# Fitting a nanobody to a helical face of an Entamoeba TCTP domain

How do you cover a surface that is both greasy and charged? On this TCTP domain-containing protein from Entamoeba, the helical site mixes nonpolar side chains with lysines, whose hydrocarbon stems can be buried but whose charged tips need water or a polar partner. All structures and binding effects here are model predictions, not experimental findings.

Target sequence: MIVFADIFTDDEMFSDSFNPTVEGCMYVVKAKFVVKKEEDFGIACNADEDAEEGAAGEAGEANVEKVIDVVDNAHLVEQAFTKTEYMAHIKGYMKKMADYLQQNHPEKLDQFKVDATAFVKKVIGAFKDCSFYSGESCDTDNGMVAVAMYHDGVNPTFYFFKDGLKENKY

Starting nanobody: QVQLVESGGGLVQSGDSLRLSCTASGRSTSDSLLGWYRQAPGKRRELVADILFGILTNYADSVKGRFTISRDNTKDTVYLQMNSLKPEDTAVYYCNAEDIEEGEQYWGKGTQVTVSS

The predicted pose of the binder on its target:
């Protein structure tokens, strides 16, 4: 199992069990809502074991919690940004990334700059349709902020800066 | 509301260098995507280089290694250092500022660069 951790904060962001793909400078994780284990079973459930309409009435609904799988797994924390706050964050994070890549992986820097420019413009242009998640430490001054987008209106797709992650094998 | 003024164009010989300057007036452009485009006769306007946040620089393949975009953080001025100029670099060079929050674009009037052999 490979865990992808933020190079600046060491926060786990996701694992390879989420089948990440690559688009430009981003890892892309197609997340989904899942039912959380212990609250999922509420009252033993007589009705919800059957048909979908058998989701227990008000009690079944009250006992079922749906969470985003990658968020629950890595303890990601949703961040409420204004556009101005996100701009300030991403400007600082781009500086940290550029400095890091220049020092440690200079061959990656040019492509990172191209791809990151395109991604930042995409996020700002669709800002109201984006959600933002930090790692567990909530250290948005130093670490990356993942972006979630609902391309199909149902499940979010998460975007993580590939070059800002390190691989930890377990 | 942003006015862009280019300077530094001219006639030079192949192998020479030029430095273009673009000064913005009006609103601050600190969070804008600033760039240089060029248009040769009979061709479409093409991106030469741009810079976001004073940090993220991008270049057309045809100018990589020869041209450098930079920004003076204190002057609302973006520069294009053009080294090892070739006749195919002959074009009108335009400064562009894009407000990435609103999508508004502002263009300069352009400055002519002519490279003779």
């Amino acid at each position: 199992m490979i865990v992808f951790a933020d190079i600046f904060t060491d926060d786990e962001m996701f694992s390879d069990s989420f089948n990440p793909t690559v688009e430009g400078c981003m890892y892309v994780v197609k997340a989904k809502f899942v039912v959380k284990k212990e609250e999922d079973f509420g009252i033993a459930c007589n009705a919800d074991e059957d048909a979908e309409e058998g989701a227990a009435g008000e009690a079944g609904e009250a006992n079922v919690e749906k969470v985003i799988d990658v968020v629950d797994n890595a303890h990601l924390v949703e961040q409420a940004f204004t556009k101005t706050e996100y701009m300030a964050h991403i400007k600082g994070y781009m500086k940290k990334m550029a400095d890091y890549l220049q020092q440690n992986h200079p061959e990656k820097l040019d492509q990172f700059k191209v791809d990151a420019t395109a991604f930042v413009k995409k996020v700002i242009g669709a800002f109201k349709d984006c959600s933002f998640y930090s790692g567990e430490s909530c250290d948005t001054d130093n670490g990356m902020v993942a972006v979630a987008m609902y391309h199909d209106g149902v499940n979010p797709t998460f975007y993580f800066f590939k070059d800002g992650l390190k691989e930890n094998k377990y | 509301q942003v006015q862009l003024v280019e300077s530094g164009g001219g006639l030079v010989q192949s192998g020479d260098s030029l430095r273009l300057s673009c000064t913005a007036s009006g609103r601050s452009t600190s969070d804008s995507l600033l760039g240089w485009y060029r248009q040769a006769p009979g061709k479409r306007r093409e991106l030469v280089a741009d810079i976001l946040f004073g940090i993220l620089t991008n270049y057309a393949d045809s100018v990589k290694g020869r041209f450098t975009i930079s920004r003076d953080n204190t002057k609302d001025t973006v520069y294009l250092q053009m080294n090892s100029l070739k006749p195919e670099d002959t074009a009108v060079y335009y400064c562009n500022a894009e407000d990435i929050e609103e999508g508004e674009q502002y263009w300069g009037k352009g400055t002519q660069v002519t490279v003779s052999s």

Numbering is sequential along each chain, not by an antibody scheme. Replacements are always in the nanobody, and each round is compared with the baseline, the best design so far.

## Round 1: p.Leu56Ile

Leu56 in CDR2 rests against target Met94, Lys113 and Ala116. Introduced into the baseline, p.Leu56Ile produces a predicted loss in binding and is dropped. Isoleucine keeps Met94 and Lys113 but misses Ala116, and neighboring contacts shift. Branching closer to the backbone probably fits less well.

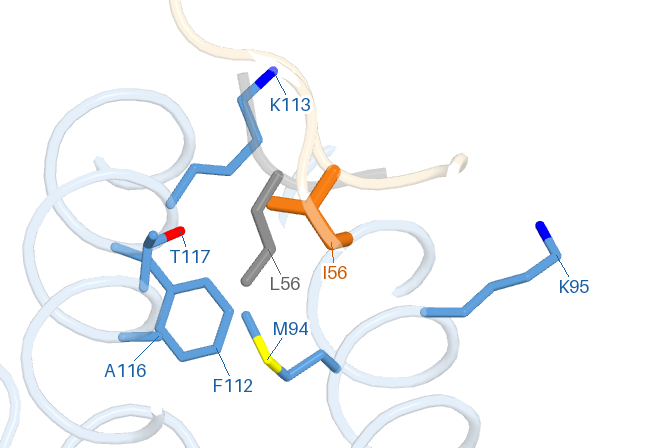
Replacement p.Leu56Ile, with the old side chain gray, the new one orange, and target residues including Met94, Lys113 and Ala116 blue. Only one of the repeated predictions is pictured each time, with dashes for its possible hydrogen bonds; a bond that most other predictions lack is treated as absent in the text.

## Round 2: p.Ile100Thr

Ile100 in CDR3 lies against target Met87 and Ile124. Carrying p.Ile100Thr, the binder is predicted to bind worse, so isoleucine stays. Threonine only grazes both residues, likely being too small and polar for this patch.

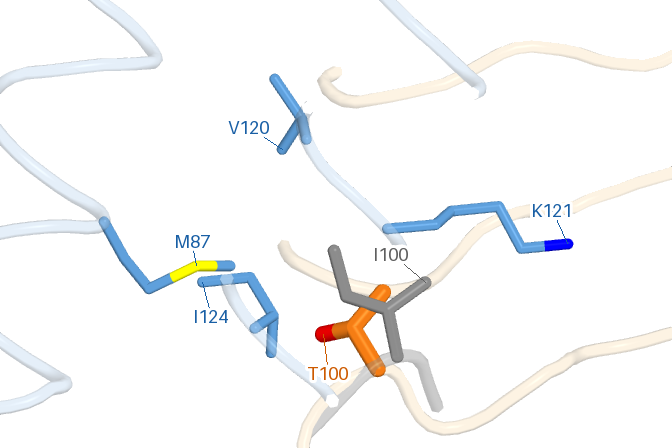
Replacement p.Ile100Thr beside target Met87 and Ile124.

## Round 3: p.Glu101Met

Glu101 in CDR3 contacts target Lys83 and Ile124. With p.Glu101Met, the modelled complex seems more tightly bound and becomes the baseline. Met101 lies against target Lys83 and Met87, with a backbone hydrogen bond to Lys83. Elsewhere, binder Phe53 and Ile55 reach target Met94, while binder Asn58 loses its hydrogen bonds. A long, uncharged side chain may settle more easily beside Met87.

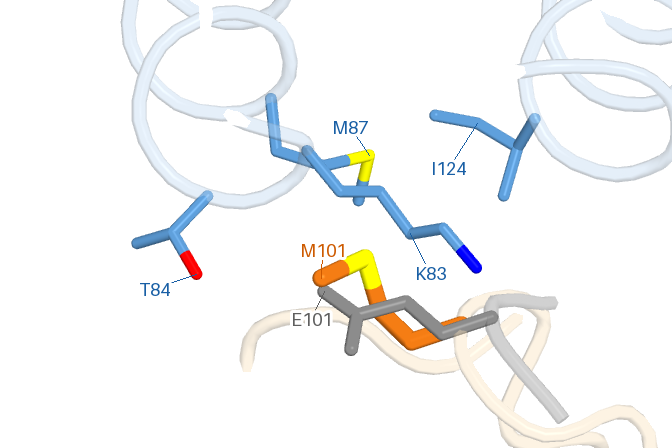
Replacement p.Glu101Met beside target Lys83, Met87 and Ile124.

## Round 4: p.Asp31Asn/p.Leu56Tyr

Asp31 in CDR1 touches target Met87 and forms a salt bridge with Lys91, while Leu56 covers target Met94, Lys113 and Ala116. If both replacements are engineered in, the target is expected to find the binder a far looser partner. Neither is kept. The variant cannot be placed reliably, so contacts cannot explain the loss.

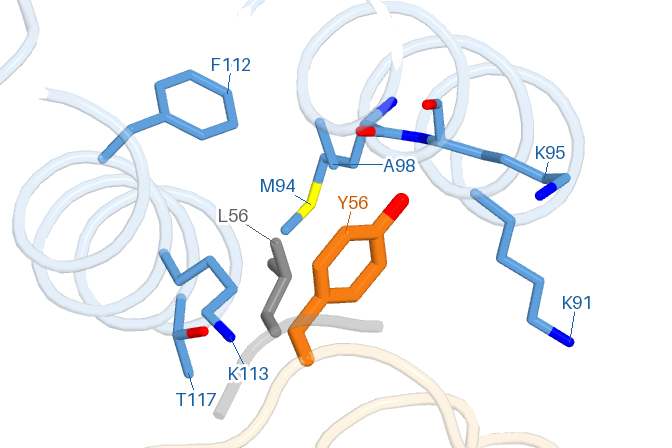
Replacement p.Leu56Tyr near target Met94, Lys95 and Lys113.

## Round 5: p.Ser32Met/p.Glu102Arg

Neither Ser32 in CDR1 nor Glu102 in CDR3 touches the target consistently. Introduced together, the replacements produce a predicted gain in binding, and both join the baseline. The new residues make no lasting contact either, so the interface offers no explanation, and neither can be credited alone.

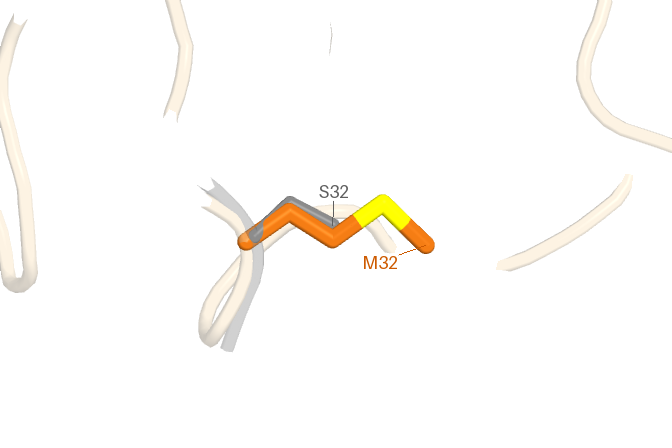
Replacement p.Ser32Met, with no target residue close enough to draw.

## Round 6: p.Asp31Asn

Asp31 now contributes only its salt bridge to target Lys91. Carrying p.Asp31Asn, the binder is predicted to bind like the baseline, which stands. Asparagine merely brushes target Met87 and Lys91, so the bridge appears dispensable. That casts suspicion on the tyrosine in round 4, although the baseline has since changed.

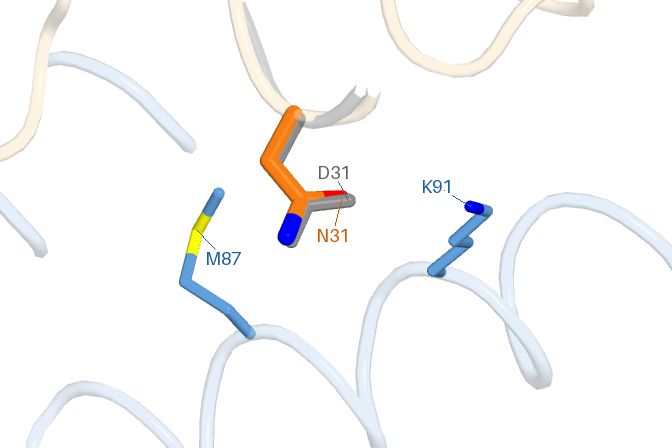
Replacement p.Asp31Asn beside target Met87 and Lys91.

## Round 7: p.Phe53Ala/p.Glu98Asp

Phe53 in CDR2 nestles among target Met87, Ile90, Lys91 and Met94, and Glu98 in CDR3 pairs with target Lys121. With both replacements, the modelled complex seems far more loosely bound, and the pair is discarded. Ala53 retains only Lys91, while the shorter Asp98 hardly reaches Lys121. Lost packing and the lost salt bridge may both contribute, despite new contacts elsewhere.

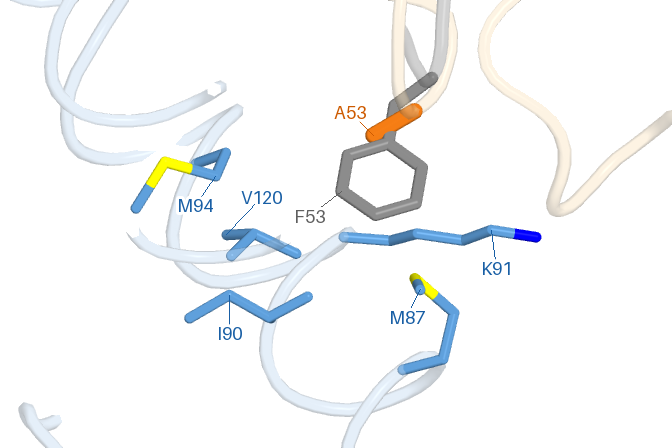
Replacement p.Phe53Ala among target Met87, Ile90, Lys91 and Met94.

## Round 8: p.Leu56Gly

Leu56 still covers target Met94, Lys113 and Ala116. If p.Leu56Gly is engineered in, the target is expected to find the binder a much looser partner, so leucine stays. Gly56 and binder Thr57 gain backbone hydrogen bonds, but the leucine packing disappears, as does binder Glu98's salt bridge. The new bonds apparently cannot replace buried nonpolar surface, and glycine may also loosen the loop.

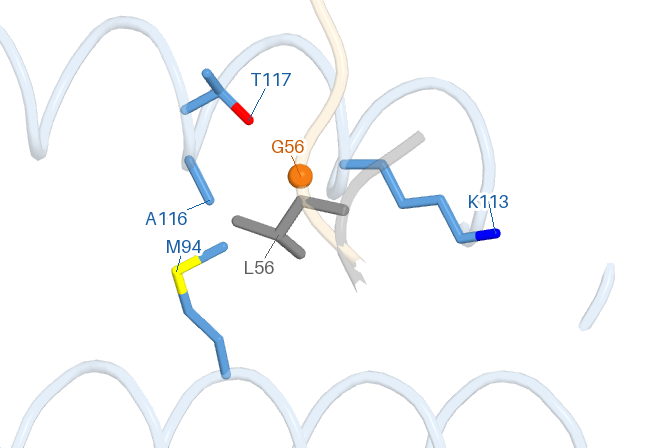
Replacement p.Leu56Gly beside target Met94, Lys113, Ala116 and Thr117.

## Round 9: p.Phe53Gln

The Phe53 ring contacts target Met87, Ile90, Lys91 and Met94. Introduced into the baseline, p.Phe53Gln produces a large predicted loss in binding and is rejected. Glutamine hydrogen-bonds to the Met87 backbone and touches Lys91, but leaves Ile90 and Met94, and binder Asp31 loses its salt bridge. A polar amide seems a poor substitute for the ring.

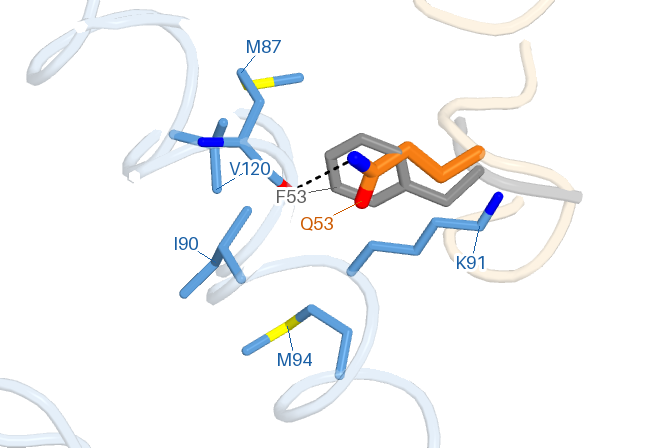
Replacement p.Phe53Gln among target Met87, Ile90, Lys91 and Met94.

## Round 10: p.Phe53Asp/p.Met101Trp

Phe53 occupies the patch around target Ile90, while Met101 lies along target Lys83, Thr84 and Met87. Carrying both replacements, the binder is predicted to bind far worse, and the baseline stands. No dependable arrangement of the complex emerges. Burying a charge at position 53 is plausibly costly, but tryptophan's share is unknown.

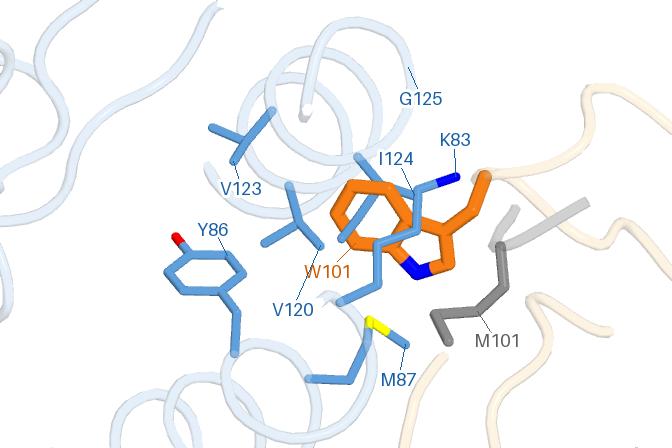
Replacement p.Met101Trp, laid onto the earlier design's pose, near target Lys83, Met87 and Ile124.

## Round 11: p.Asn58Lys

Asn58 in CDR2 leans on target Val114. With p.Asn58Lys, the modelled complex seems more tightly bound, and lysine enters the baseline. It touches the same valine, so the contacts do not explain the gain. Its longer hydrocarbon stem might cover that residue better.

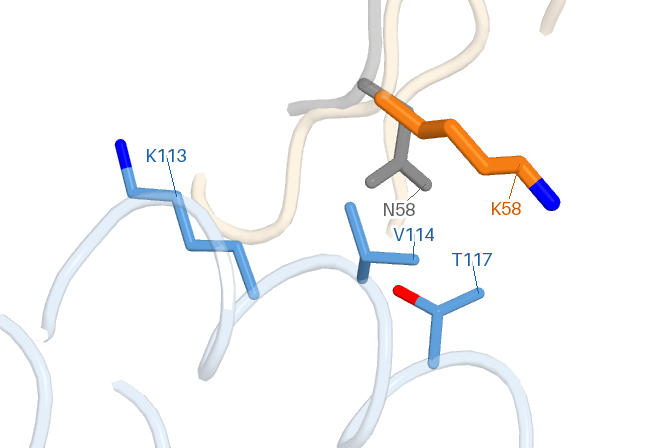
Replacement p.Asn58Lys beside target Lys113, Val114 and Thr117.

## Round 12: p.Phe53Tyr

Phe53 remains against target Met87, Ile90, Lys91 and Met94. If p.Phe53Tyr is engineered in, the target is expected to find the binder a far looser partner, so phenylalanine stays. Tyrosine keeps the other contacts but loses Met94, and binder Ile100 slips off target Lys121. The patch probably cannot accommodate the hydroxyl's bulk or polarity.

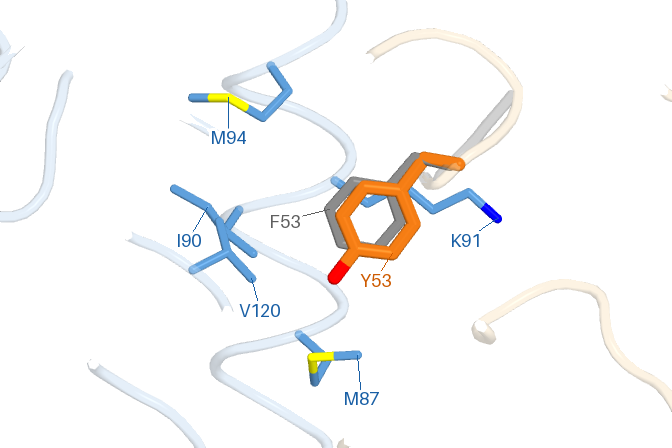
Replacement p.Phe53Tyr among target Met87, Ile90, Lys91 and Met94.

## Round 13: p.Leu52Asn/p.Ile100Val

Leu52 in CDR2 meets target Thr117 and Val120, while Ile100 spans target Met87, Lys121 and Ile124. Introduced together, the replacements produce a large predicted loss in binding and are dropped. Asn52 trades its packing for a hydrogen bond to Thr117, and Val100 keeps only Lys121. Reduced nonpolar coverage at either position could be responsible, though other contacts also rearrange.

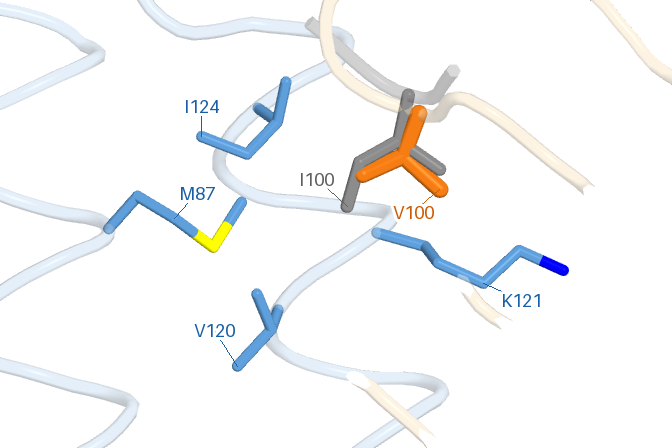
Replacement p.Ile100Val beside target Met87, Lys121 and Ile124.

## Round 14: p.Met101Gln

Met101 touches target Lys83, Thr84 and Met87. Carrying p.Met101Gln, the binder is predicted to bind like the baseline, which keeps methionine. Glutamine preserves the backbone hydrogen bond to Lys83, rests against Lys83 and Met87, and hydrogen-bonds to Thr84. This suggests that round 3's gain owes more to removing glutamate's charge than to adding hydrophobicity.

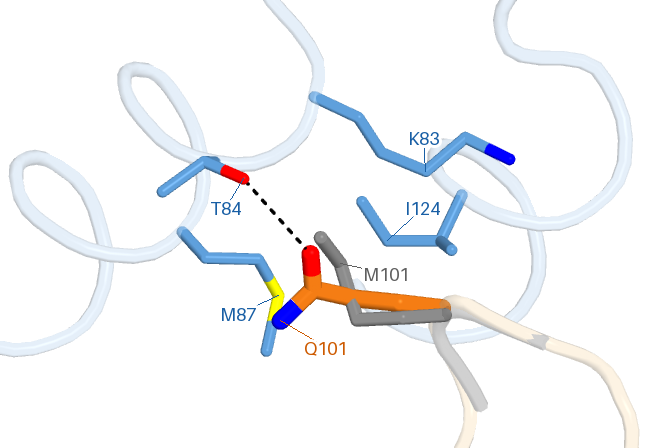
Replacement p.Met101Gln beside target Lys83, Thr84 and Met87.

## Round 15: p.Asp31Leu

Asp31 pairs with target Lys91. With p.Asp31Leu, the modelled complex seems about as tightly bound, and aspartate stays. Leucine exchanges the salt bridge for contact with target Met87. Since asparagine is also tolerated, this position probably contributes little.

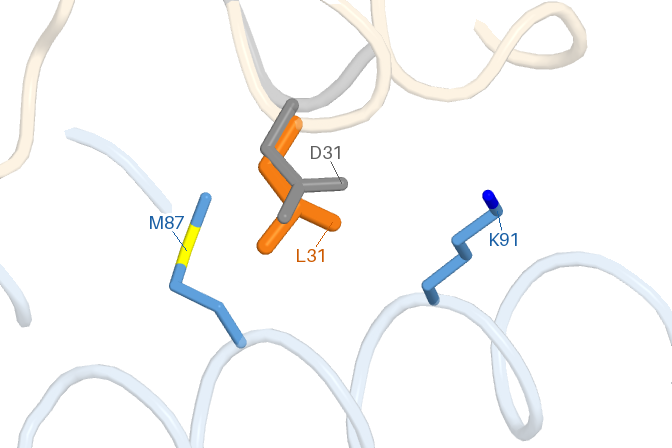
Replacement p.Asp31Leu beside target Met87 and Lys91.

## Round 16: p.Leu52Tyr

Leu52 sits against target Thr117 and Val120. If p.Leu52Tyr is engineered in, the target is expected to find the binder a much looser partner, so leucine remains. Tyrosine touches the same residues, but binder Ile100 loses target Met87, and binder Met101 loses its backbone bond to target Lys83. The larger ring may push CDR3 out of position.

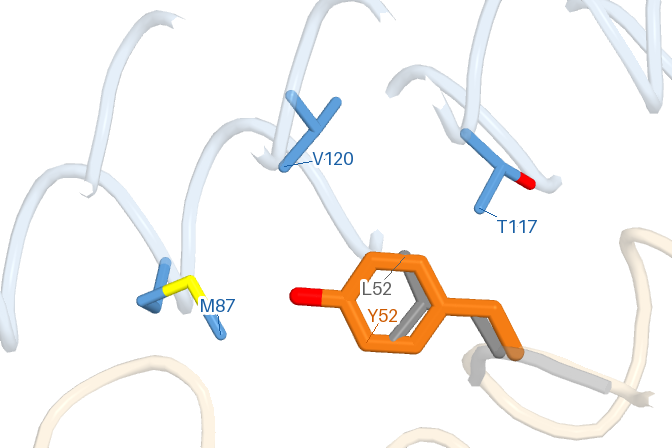
Replacement p.Leu52Tyr beside target Met87, Thr117 and Val120.

## What this target wants

The best design carries p.Ser32Met/p.Asn58Lys/p.Glu101Met/p.Glu102Arg. It is predicted to bind far better than the starting nanobody, with a confidently modelled interface.

Final nanobody: QVQLVESGGGLVQSGDSLRLSCTASGRSTSDMLLGWYRQAPGKRRELVADILFGILTKYADSVKGRFTISRDNTKDTVYLQMNSLKPEDTAVYYCNAEDIMRGEQYWGKGTQVTVSS

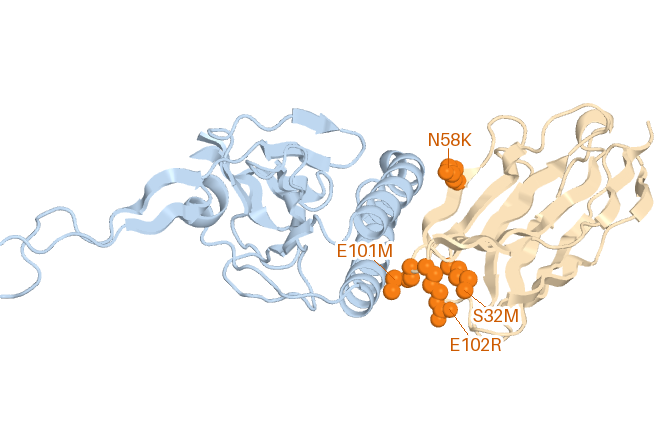
The final complex, with the target pale blue, the binder pale orange, and side chains that differ from the start as orange spheres.

The predictions favor a closely fitted nonpolar core: Phe53 against target Met87, Ile90, Lys91 and Met94; Leu56 against target Met94, Lys113 and Ala116; Leu52 against target Thr117 and Val120; and Ile100 against target Met87, Lys121 and Ile124.

Around that core, they favor lysine at binder position 58, a long neutral side chain at 101, and Met32 with Arg102 as a pair. Position 31 is permissive. Glu98 retains its salt bridge to target Lys121, though its value is never tested alone.

Above all, the predictions argue against shrinking, enlarging or adding polarity to the core side chains, even when doing so creates a new hydrogen bond.